# An antibody Fv on the surface of the antitoxin RelB

The surface covered by this binder ran along a helical stretch rich in aspartate, past a tryptophan, and onto neighbouring strands and loops. It belonged to the addiction module antitoxin RelB from Candidatus Peregrinibacteria, possibly represented by one domain. All structures and binding effects here were computed rather than measured, and may be mistaken.

Target sequence: MAFRSSAKRDLARIARPLRRTILAACRDVFDDWAIGKPLRGPLSGYRMHRAGVYRILYAVRESASIEIVAIGHRKDIYERVTK

Starting Fv: VH: QVQLVQSGAEVKKPGSSVKVSCKASGYLSNVPLAHWVRQAPGQGLEWMGWININNGETQYNEKFKGRVTITADKSTSTAYMELSSLRSEDTAVYYCARYDGQVPYWGQGTTVTVSS VL: DIQMTQSPSSLSASVGDRVTITCKASQNISFYLAWYQQKPGKAPKSLISSASRLVSGVPSRFSGSGSGTDFTLTISSLQPEDFATYFCQQEYLAPRTFGQGTKVEIK

Predicted starting complex, target first:
Amino acid sequence: MAFRSSAKRDLARIARPLRRTILAACRDVFDDWAIGKPLRGPLSGYRMHRAGVYRILYAVRESASIEIVAIGHRKDIYERVTK
Amino acid sequence: QVQLVQSGAEVKKPGSSVKVSCKASGYLSNVPLAHWVRQAPGQGLEWMGWININNGETQYNEKFKGRVTITADKSTSTAYMELSSLRSEDTAVYYCARYDGQVPYWGQGTTVTVSS
Amino acid sequence: DIQMTQSPSSLSASVGDRVTITCKASQNISFYLAWYQQKPGKAPKSLISSASRLVSGVPSRFSGSGSGTDFTLTISSLQPEDFATYFCQQEYLAPRTFGQGTKVEIK
Repeated sequence: MAFRSSAKRDLARIARPLRRTILAACRDVFDDWAIGKPLRGPLSGYRMHRAGVYRILYAVRESASIEIVAIGHRKDIYERVTK
Repeated sequence: QVQLVQSGAEVKKPGSSVKVSCKASGYLSNVPLAHWVRQAPGQGLEWMGWININNGETQYNEKFKGRVTITADKSTSTAYMELSSLRSEDTAVYYCARYDGQVPYWGQGTTVTVSS
Repeated sequence: DIQMTQSPSSLSASVGDRVTITCKASQNISFYLAWYQQKPGKAPKSLISSASRLVSGVPSRFSGSGSGTDFTLTISSLQPEDFATYFCQQEYLAPRTFGQGTKVEIK
């Protein structure tokens, strides 16, 4: 499981206790890829998993690897990734 | 050895409820995603839903909406599945599974028989 | 719901035969497909994850292939212990539906 540079920056802006919760949710995605919902339209090929008020945007690659792309509020993620 | 241990077989009357338990031991006790799957006699498998034992988040198969409740006890690493308003068609073996690294590890199954 | 259709529903084969079981999804599920083996009275056992990834401890005579809608489980040289029913499952979208199963009987 790898974090994209954008996701690393997102995680660094989050308070330490919430950061631990988000990292636990990322581990859950690693254990079961399909717990996040597949996205459509401009974000086709990505999935999104809820972590409280936050969303984890990720992609599952054919090599059985997971890339964490963005972490934040749903609206903010859509705007950043589609631009 | 990793083990998922389910509660024993049950015989129920139509209209009643059943609650099946699934306890993880060993390293699977640290793997929070528990799934429930059932299999009617001579039939295929049917996914019922999952729970995250640590935070209580669930997802259900809409087929069972209003009849299935999946719960957990984090302190004992135990997931529960309760099915209400039982019908004869609910006669099945009920399995739990824990997902670790995209691979489910299955419990031994619990036979639930619904008959008059 | 995504429907998963297996072919054949049952087959009979001899020890040493190459066995091929197919699974077809009603829509594109990418590589989100698992294969399971189930013997009578036992829980399912994971064989293949992600369409082609052999689960640790599963004999190398088992292999999986395909993506999108068409998937194949192959047993390169059937052994007596391979008598079982085989299921596919899509893990792309809930509900995570299973194929109806393929019963493999050894002659």

Numbering ran sequentially along each chain, without an antibody numbering scheme. Residues marked VH or VL are the binder's, and all others are the target's.

At the start, VH lay across Asp28, Asp31, Asp32 and Ile35. VL covered Trp33, Pro38 and the stretch from Val60 to Ala64, and VL Arg96 formed a salt bridge with Asp32. Each mutant was built from, and compared with, the best design so far, called the reference.

## Trp33 and its surroundings

The first mutant had arginine in place of VH Gln102 and leucine in place of both VL Tyr32 and VL Glu91. It was predicted to be very harmful. The glutamine, in CDR-H3, had hydrogen-bonded to the backbone of Phe30 and Asp31 and rested against Trp33. The tyrosine had covered Trp33, Arg47 and Val60, while the glutamate was peripheral. No reliable binding arrangement emerged, and blame could not be divided.

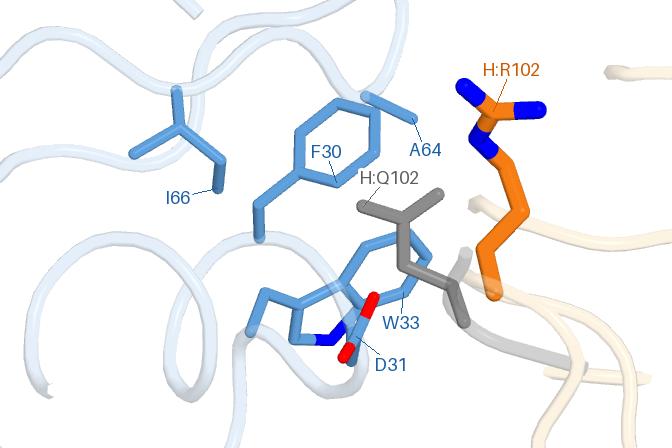
Arginine in place of VH Gln102 near Phe30, Asp31 and Trp33, with the old side chain gray, the new one orange and target residues blue. These views use one predicted model apiece and draw its polar contacts as dashes; the text follows the consensus of the predictions, so the two can differ.

Valine in place of VH Leu33, with asparagine in place of VL Tyr32, was also predicted to do great harm. The leucine, in CDR-H1, had lain against Asp28, Asp32 and Ile35. Both replacements shrank a contacting side chain, and the complex could no longer be placed with confidence. The aromatic ring beside Trp33 was a suspect, since both mutants so far had removed it.

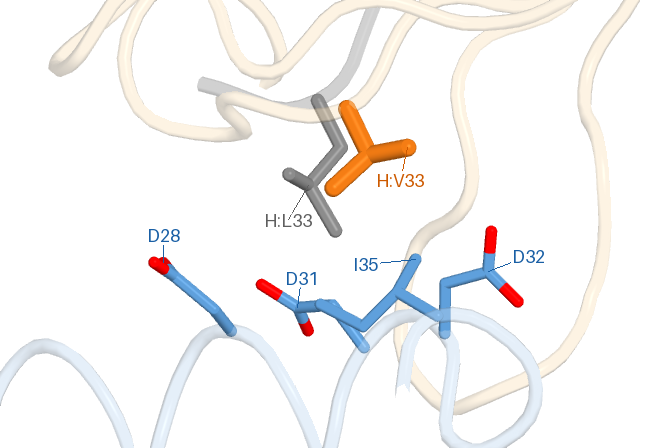
Valine in place of VH Leu33, with Asp28, Asp32 and Ile35.

Next came alanine in place of VL Phe31 and aspartate in place of VL Glu91, a pair predicted to be harmful. The phenylalanine had spanned Trp33, Val60, Arg61 and Glu62, whereas neither new residue held a lasting contact. The binder shifted, losing contacts with Asp31, Asp32 and Arg47. The missing ring may have helped set its position, although neither replacement was tested alone.

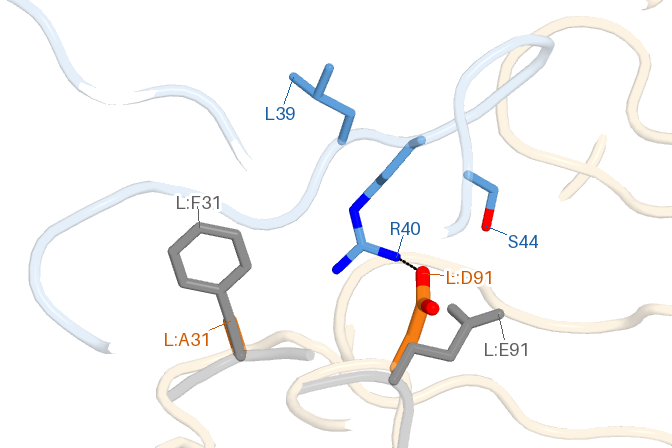
Alanine in place of VL Phe31 and aspartate in place of VL Glu91, with the old binder laid onto the new pose near Leu39, Arg40 and Ser44.

## The Asp32 and Ile35 patch

With methionine in place of VH Trp50 and serine in place of VH Tyr99, the predicted harm was severe. The tryptophan had leaned on Ile35 and the tyrosine on Asp32. The mutant had no dependable placement, perhaps because a flexible chain and a small hydroxyl could not fill the space of two rings.

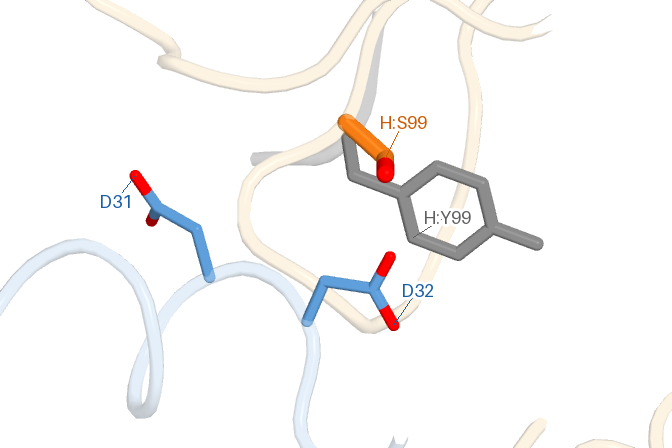
Serine in place of VH Tyr99 near Asp31 and Asp32, with the mutant laid onto the earlier design's pose.

Another mutant combined tyrosine in place of VH His35, glutamine in place of VL Ser50 and glycine in place of VL Leu93. It was predicted to be very harmful. The original residues had hydrogen-bonded to Asp32, touched Trp33 and covered Pro38, respectively. The new complex was too uncertain to show what became of those contacts.

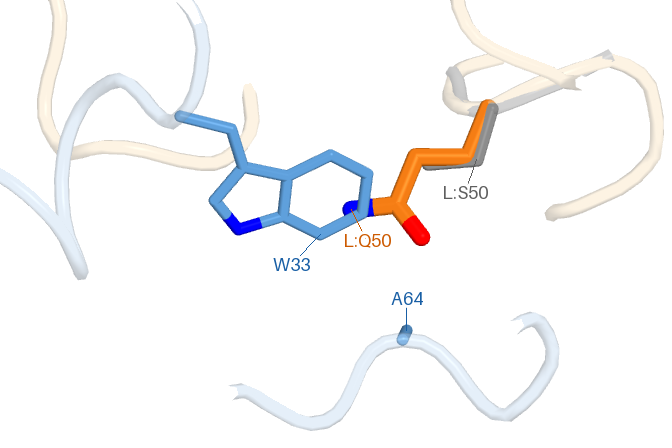
Glutamine in place of VL Ser50 near Trp33 and Ala64, with the mutant laid onto the earlier design's pose.

On its own, tyrosine in place of VH His35 was likewise predicted to be very harmful. This replacement was thus enough to leave the binder without a trustworthy position. Tyrosine can donate a hydrogen bond, but its longer reach probably fitted poorly where histidine had met Asp32.

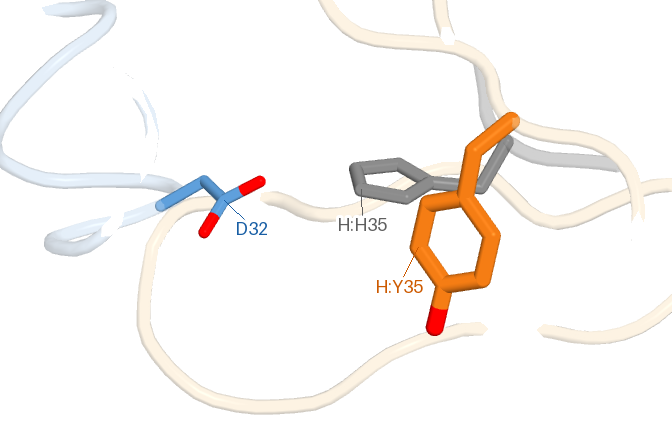
Tyrosine in place of VH His35 beside Asp32, with the mutant laid onto the earlier design's pose.

## CDR-H3 and the acidic helix

Lysine in place of VH Gln102 was predicted to do serious harm. No credible complex formed, although a positive charge might have seemed suited to this acidic region. The glutamine's partners, however, had been backbone groups and the Trp33 ring, which may have offered a charge little compensation for leaving water.

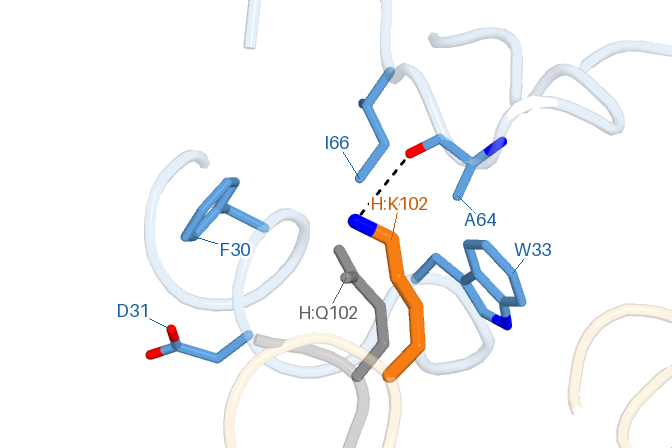
Lysine in place of VH Gln102, with Phe30, Asp31 and Trp33.

The opposite charge, glutamate in place of VH Gln102, was also predicted to be very harmful. Glutamate has nearly the shape of glutamine but lacks its hydrogen-bond donor, and again the placement was unreliable. Together, these mutants suggested a site that disfavored either charge.

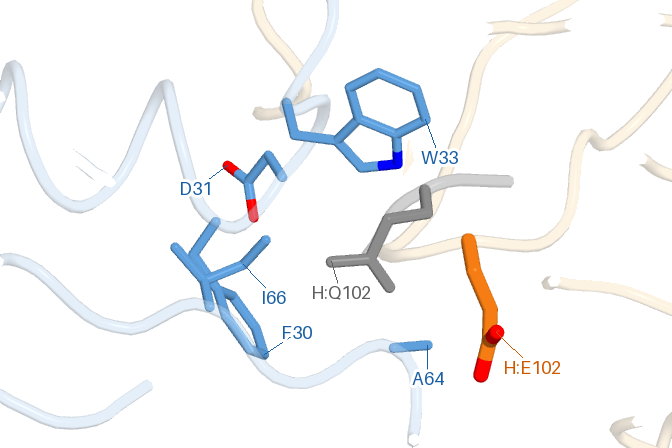
Glutamate in place of VH Gln102, with Phe30, Asp31 and Trp33.

Arginine in place of VH Asn54, aspartate in place of VH Glu57 and histidine in place of VH Asp100 were together predicted to be helpful. In CDR-H2, the arginine made a salt bridge with Asp28, where asparagine had made no stable contact, and the aspartate lost the glutamate's faint contacts. VH Asp100 had paired with Arg27 but sat close to the like charge of Asp31. Histidine gave up that pairing and hydrogen-bonded to Asp31. Better charge matching was a plausible explanation, though no replacement was isolated. All three entered the reference.

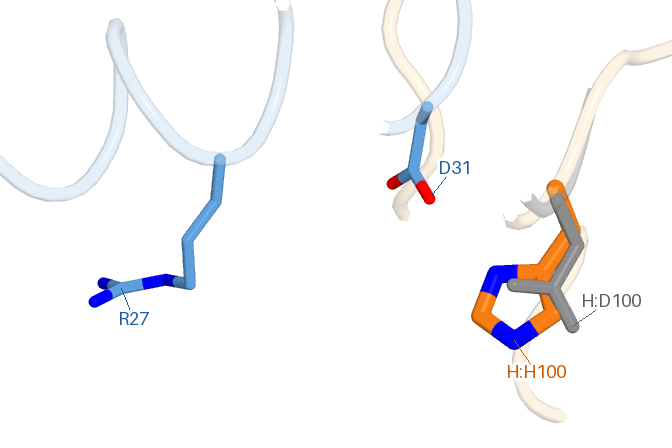
Histidine in place of VH Asp100, with Arg27 and Asp31.

Serine in place of VH Gly101, threonine in place of VH Val103 and isoleucine in place of VL Phe31 were predicted to be harmless, without improving on the reference. Serine kept the backbone bond to Asp31, touched Phe30 and hydrogen-bonded to Arg27, and VH His100 switched from Asp31 to Arg27. Threonine lost a marginal contact with Asp31. Isoleucine only grazed the target where phenylalanine had met Glu62. Gains and losses may have cancelled.

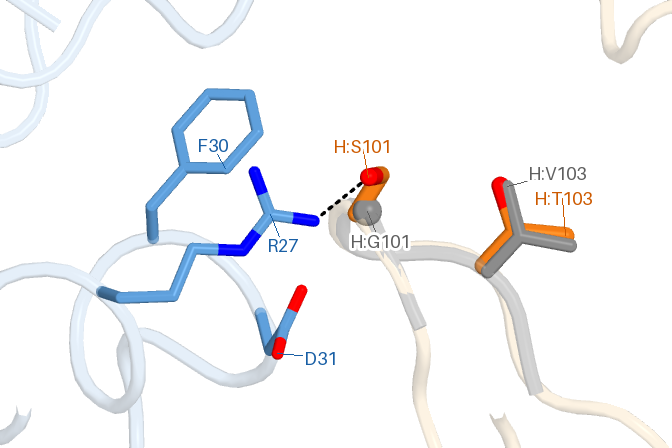
Serine in place of VH Gly101 and threonine in place of VH Val103, with Arg27, Phe30 and Asp31.

## Where CDR-L3 and CDR-H3 meet Trp33

Proline in place of VL Glu91 was predicted to be helpful, and this mutant became the reference. The glutamate had only brushed Trp33 and Ala34, and proline merely brushed Ala34, so contacts did not explain the gain. Proline may have steadied CDR-L3 while removing a charge near an acidic surface. The earlier leucine had also removed that charge, but its companion replacements obscured its effect.

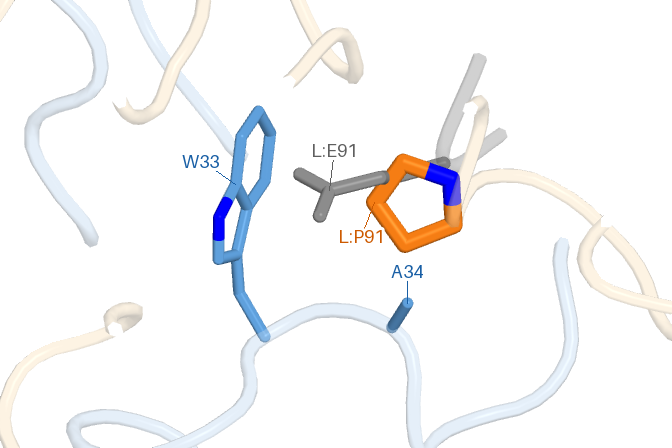
Proline in place of VL Glu91, with Trp33 and Ala34.

For isoleucine in place of VH Gln102, the prediction was harmful. The backbone bond to Asp31 and the packing against Trp33 survived, but the glutamine's hydrogen bond to Trp33 in this reference disappeared. Added VL contacts with Val60, Arg61 and Ala64 did not compensate. The position seemed to need a side chain that was polar as well as uncharged.

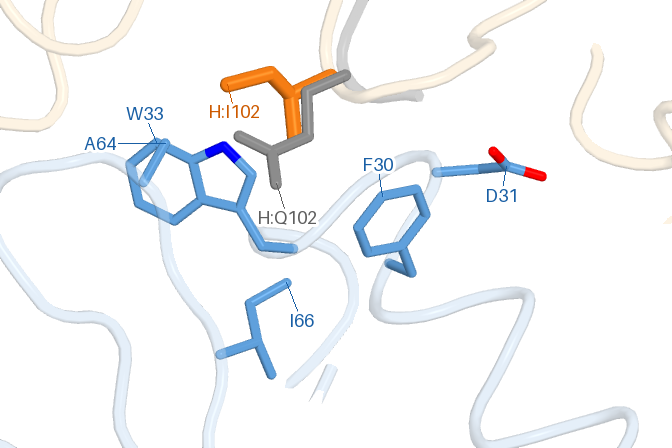
Isoleucine in place of VH Gln102, with Phe30, Asp31 and Trp33.

## The helix face and the VL rim

A mutant with leucine in place of VH Arg54, isoleucine in place of VH Tyr99 and glutamate in place of VH Gly101 was predicted to be harmless, and the reference stood. Leucine lost the arginine's contact with Ala24 and its salt bridge to Asp28. Isoleucine still lay against Asp32, and glutamate kept the backbone bond to Asp31. New hydrogen bonds from VH Gln102 and VL Tyr32 to the target's backbone may have offset the loss.

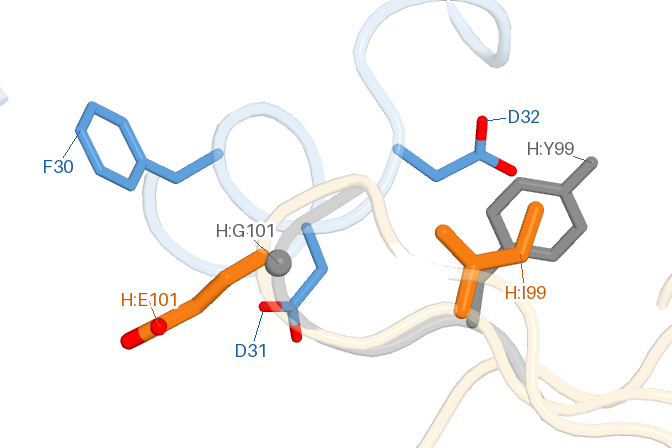
Glutamate in place of VH Gly101 and isoleucine in place of VH Tyr99, with Phe30, Asp31 and Asp32.

Tested alone, valine in place of VH Leu33 was predicted to be harmless and was not retained. The shorter chain still reached Ile35 but no longer Asp28 or Asp32, and the same new bonds to the target's backbone appeared. This cast more suspicion on the asparagine that had earlier accompanied it, though the reference had since changed.

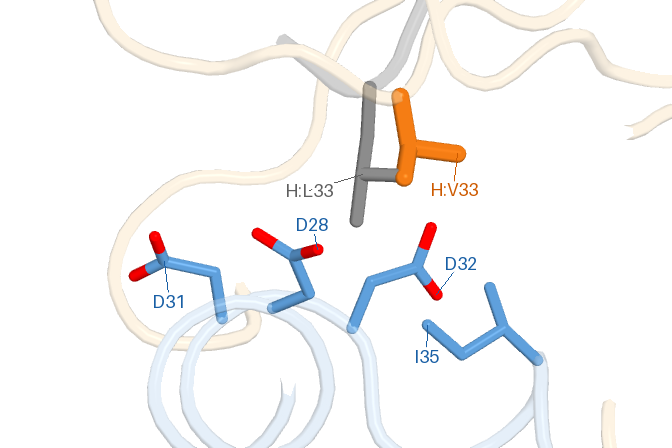
Valine in place of VH Leu33, with Asp28, Asp32 and Ile35.

The prediction for serine in place of VL Leu93 was neutral, leaving the reference unchanged. Serine let go of Pro38, while VH Gln102 and VL Arg53 gained contacts with Ala64. The leucine's hydrophobic contact appeared dispensable, perhaps because VL Tyr92 also covered Pro38.

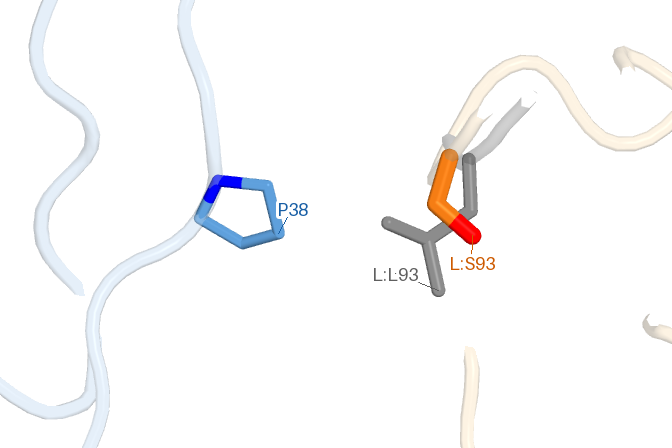
Serine in place of VL Leu93, beside Pro38.

Glutamine in place of VH Tyr99 was predicted to be harmless too, with no gain to carry forward. It lay against Asp32 as tyrosine had, although VH Leu33 slipped off Ile35. An aromatic ring was apparently not essential here.

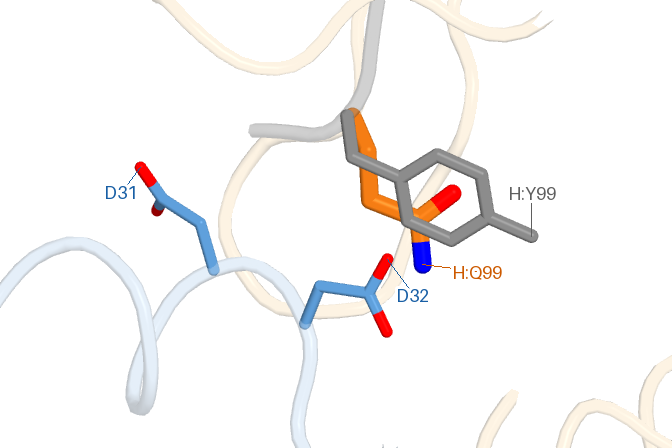
Glutamine in place of VH Tyr99, with Asp31 and Asp32.

When valine in place of VH Leu33 and glutamine in place of VH Tyr99 were joined by valine in place of VH Arg54, the mutant was predicted to be very harmful. Glutamine still met Asp32, but VH Val33 only skimmed it, and VH Val54 reached neither Ala24 nor Asp28. Losses tolerated separately may have added up along the helix, although valine at VH position 54 was never tested alone.

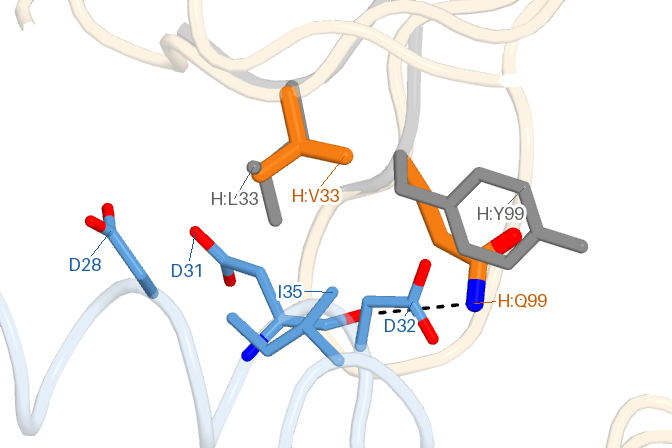
Valine in place of VH Leu33 and glutamine in place of VH Tyr99, with Asp28, Asp32 and Ile35.

Histidine in place of VH Gly101, paired with isoleucine in place of VL Ser50, was predicted to be helpful, and both were kept. Histidine preserved the backbone bond to Asp31 and settled against Phe30. Isoleucine, in CDR-L2, met Ala64, whereas serine had touched Trp33. VL Tyr32 and VL Arg53 gained hydrogen bonds to the backbone of Val60 and Ser63, while the former left Arg47 and VH His100 lost its bond to Asp31. Fuller coverage of nonpolar surface may have helped, but neither replacement could be credited alone.

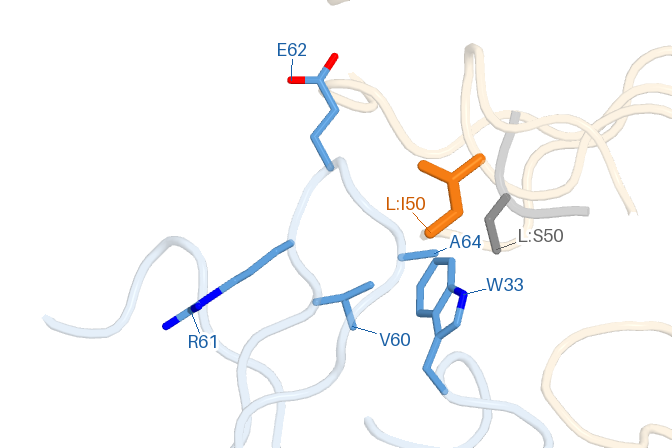
Isoleucine in place of VL Ser50, with Trp33, Val60 and Ala64.

## What this surface wants from a binder

That mutant was the best overall, with a confidently modelled interface and a large predicted improvement over the start. It carried VH Arg54, VH Asp57, VH His100, VH His101, VL Ile50 and VL Pro91.

Final Fv: VH: QVQLVQSGAEVKKPGSSVKVSCKASGYLSNVPLAHWVRQAPGQGLEWMGWINIRNGDTQYNEKFKGRVTITADKSTSTAYMELSSLRSEDTAVYYCARYHHQVPYWGQGTTVTVSS VL: DIQMTQSPSSLSASVGDRVTITCKASQNISFYLAWYQQKPGKAPKSLISIASRLVSGVPSRFSGSGSGTDFTLTISSLQPEDFATYFCQQPYLAPRTFGQGTKVEIK

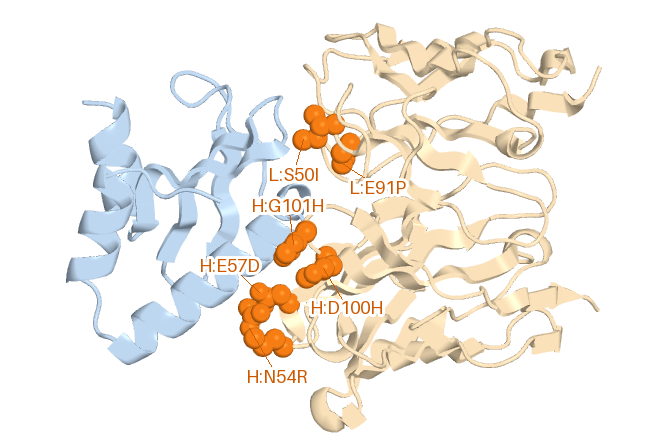
The whole final complex, with the target pale blue, the binder pale orange and side chains that differ from the start as orange spheres.

The predictions favored a compact hydrogen-bond donor, VH His35, at Asp32, and a neutral amide, VH Gln102, beside Trp33. Charged or purely hydrophobic replacements of that glutamine were disfavored, as was tyrosine in place of the histidine. Aromatic cover from VL Tyr32 on Trp33 and VH Trp50 on Ile35 looked worth keeping, though both were only changed in combination. The salt bridge between VL Arg96 and Asp32 was present at start and finish but never tested.

Around this core, the predictions favored proline at VL position 91, which rested against Trp33 in the final model. As groups, they also favored arginine facing Asp28 with no acid at VH position 100, and larger side chains reaching Phe30 and Ala64. VH Leu33, VH Tyr99 and VL Leu93 each tolerated a smaller residue, but the predictions argued against trimming several side chains along the helix at once.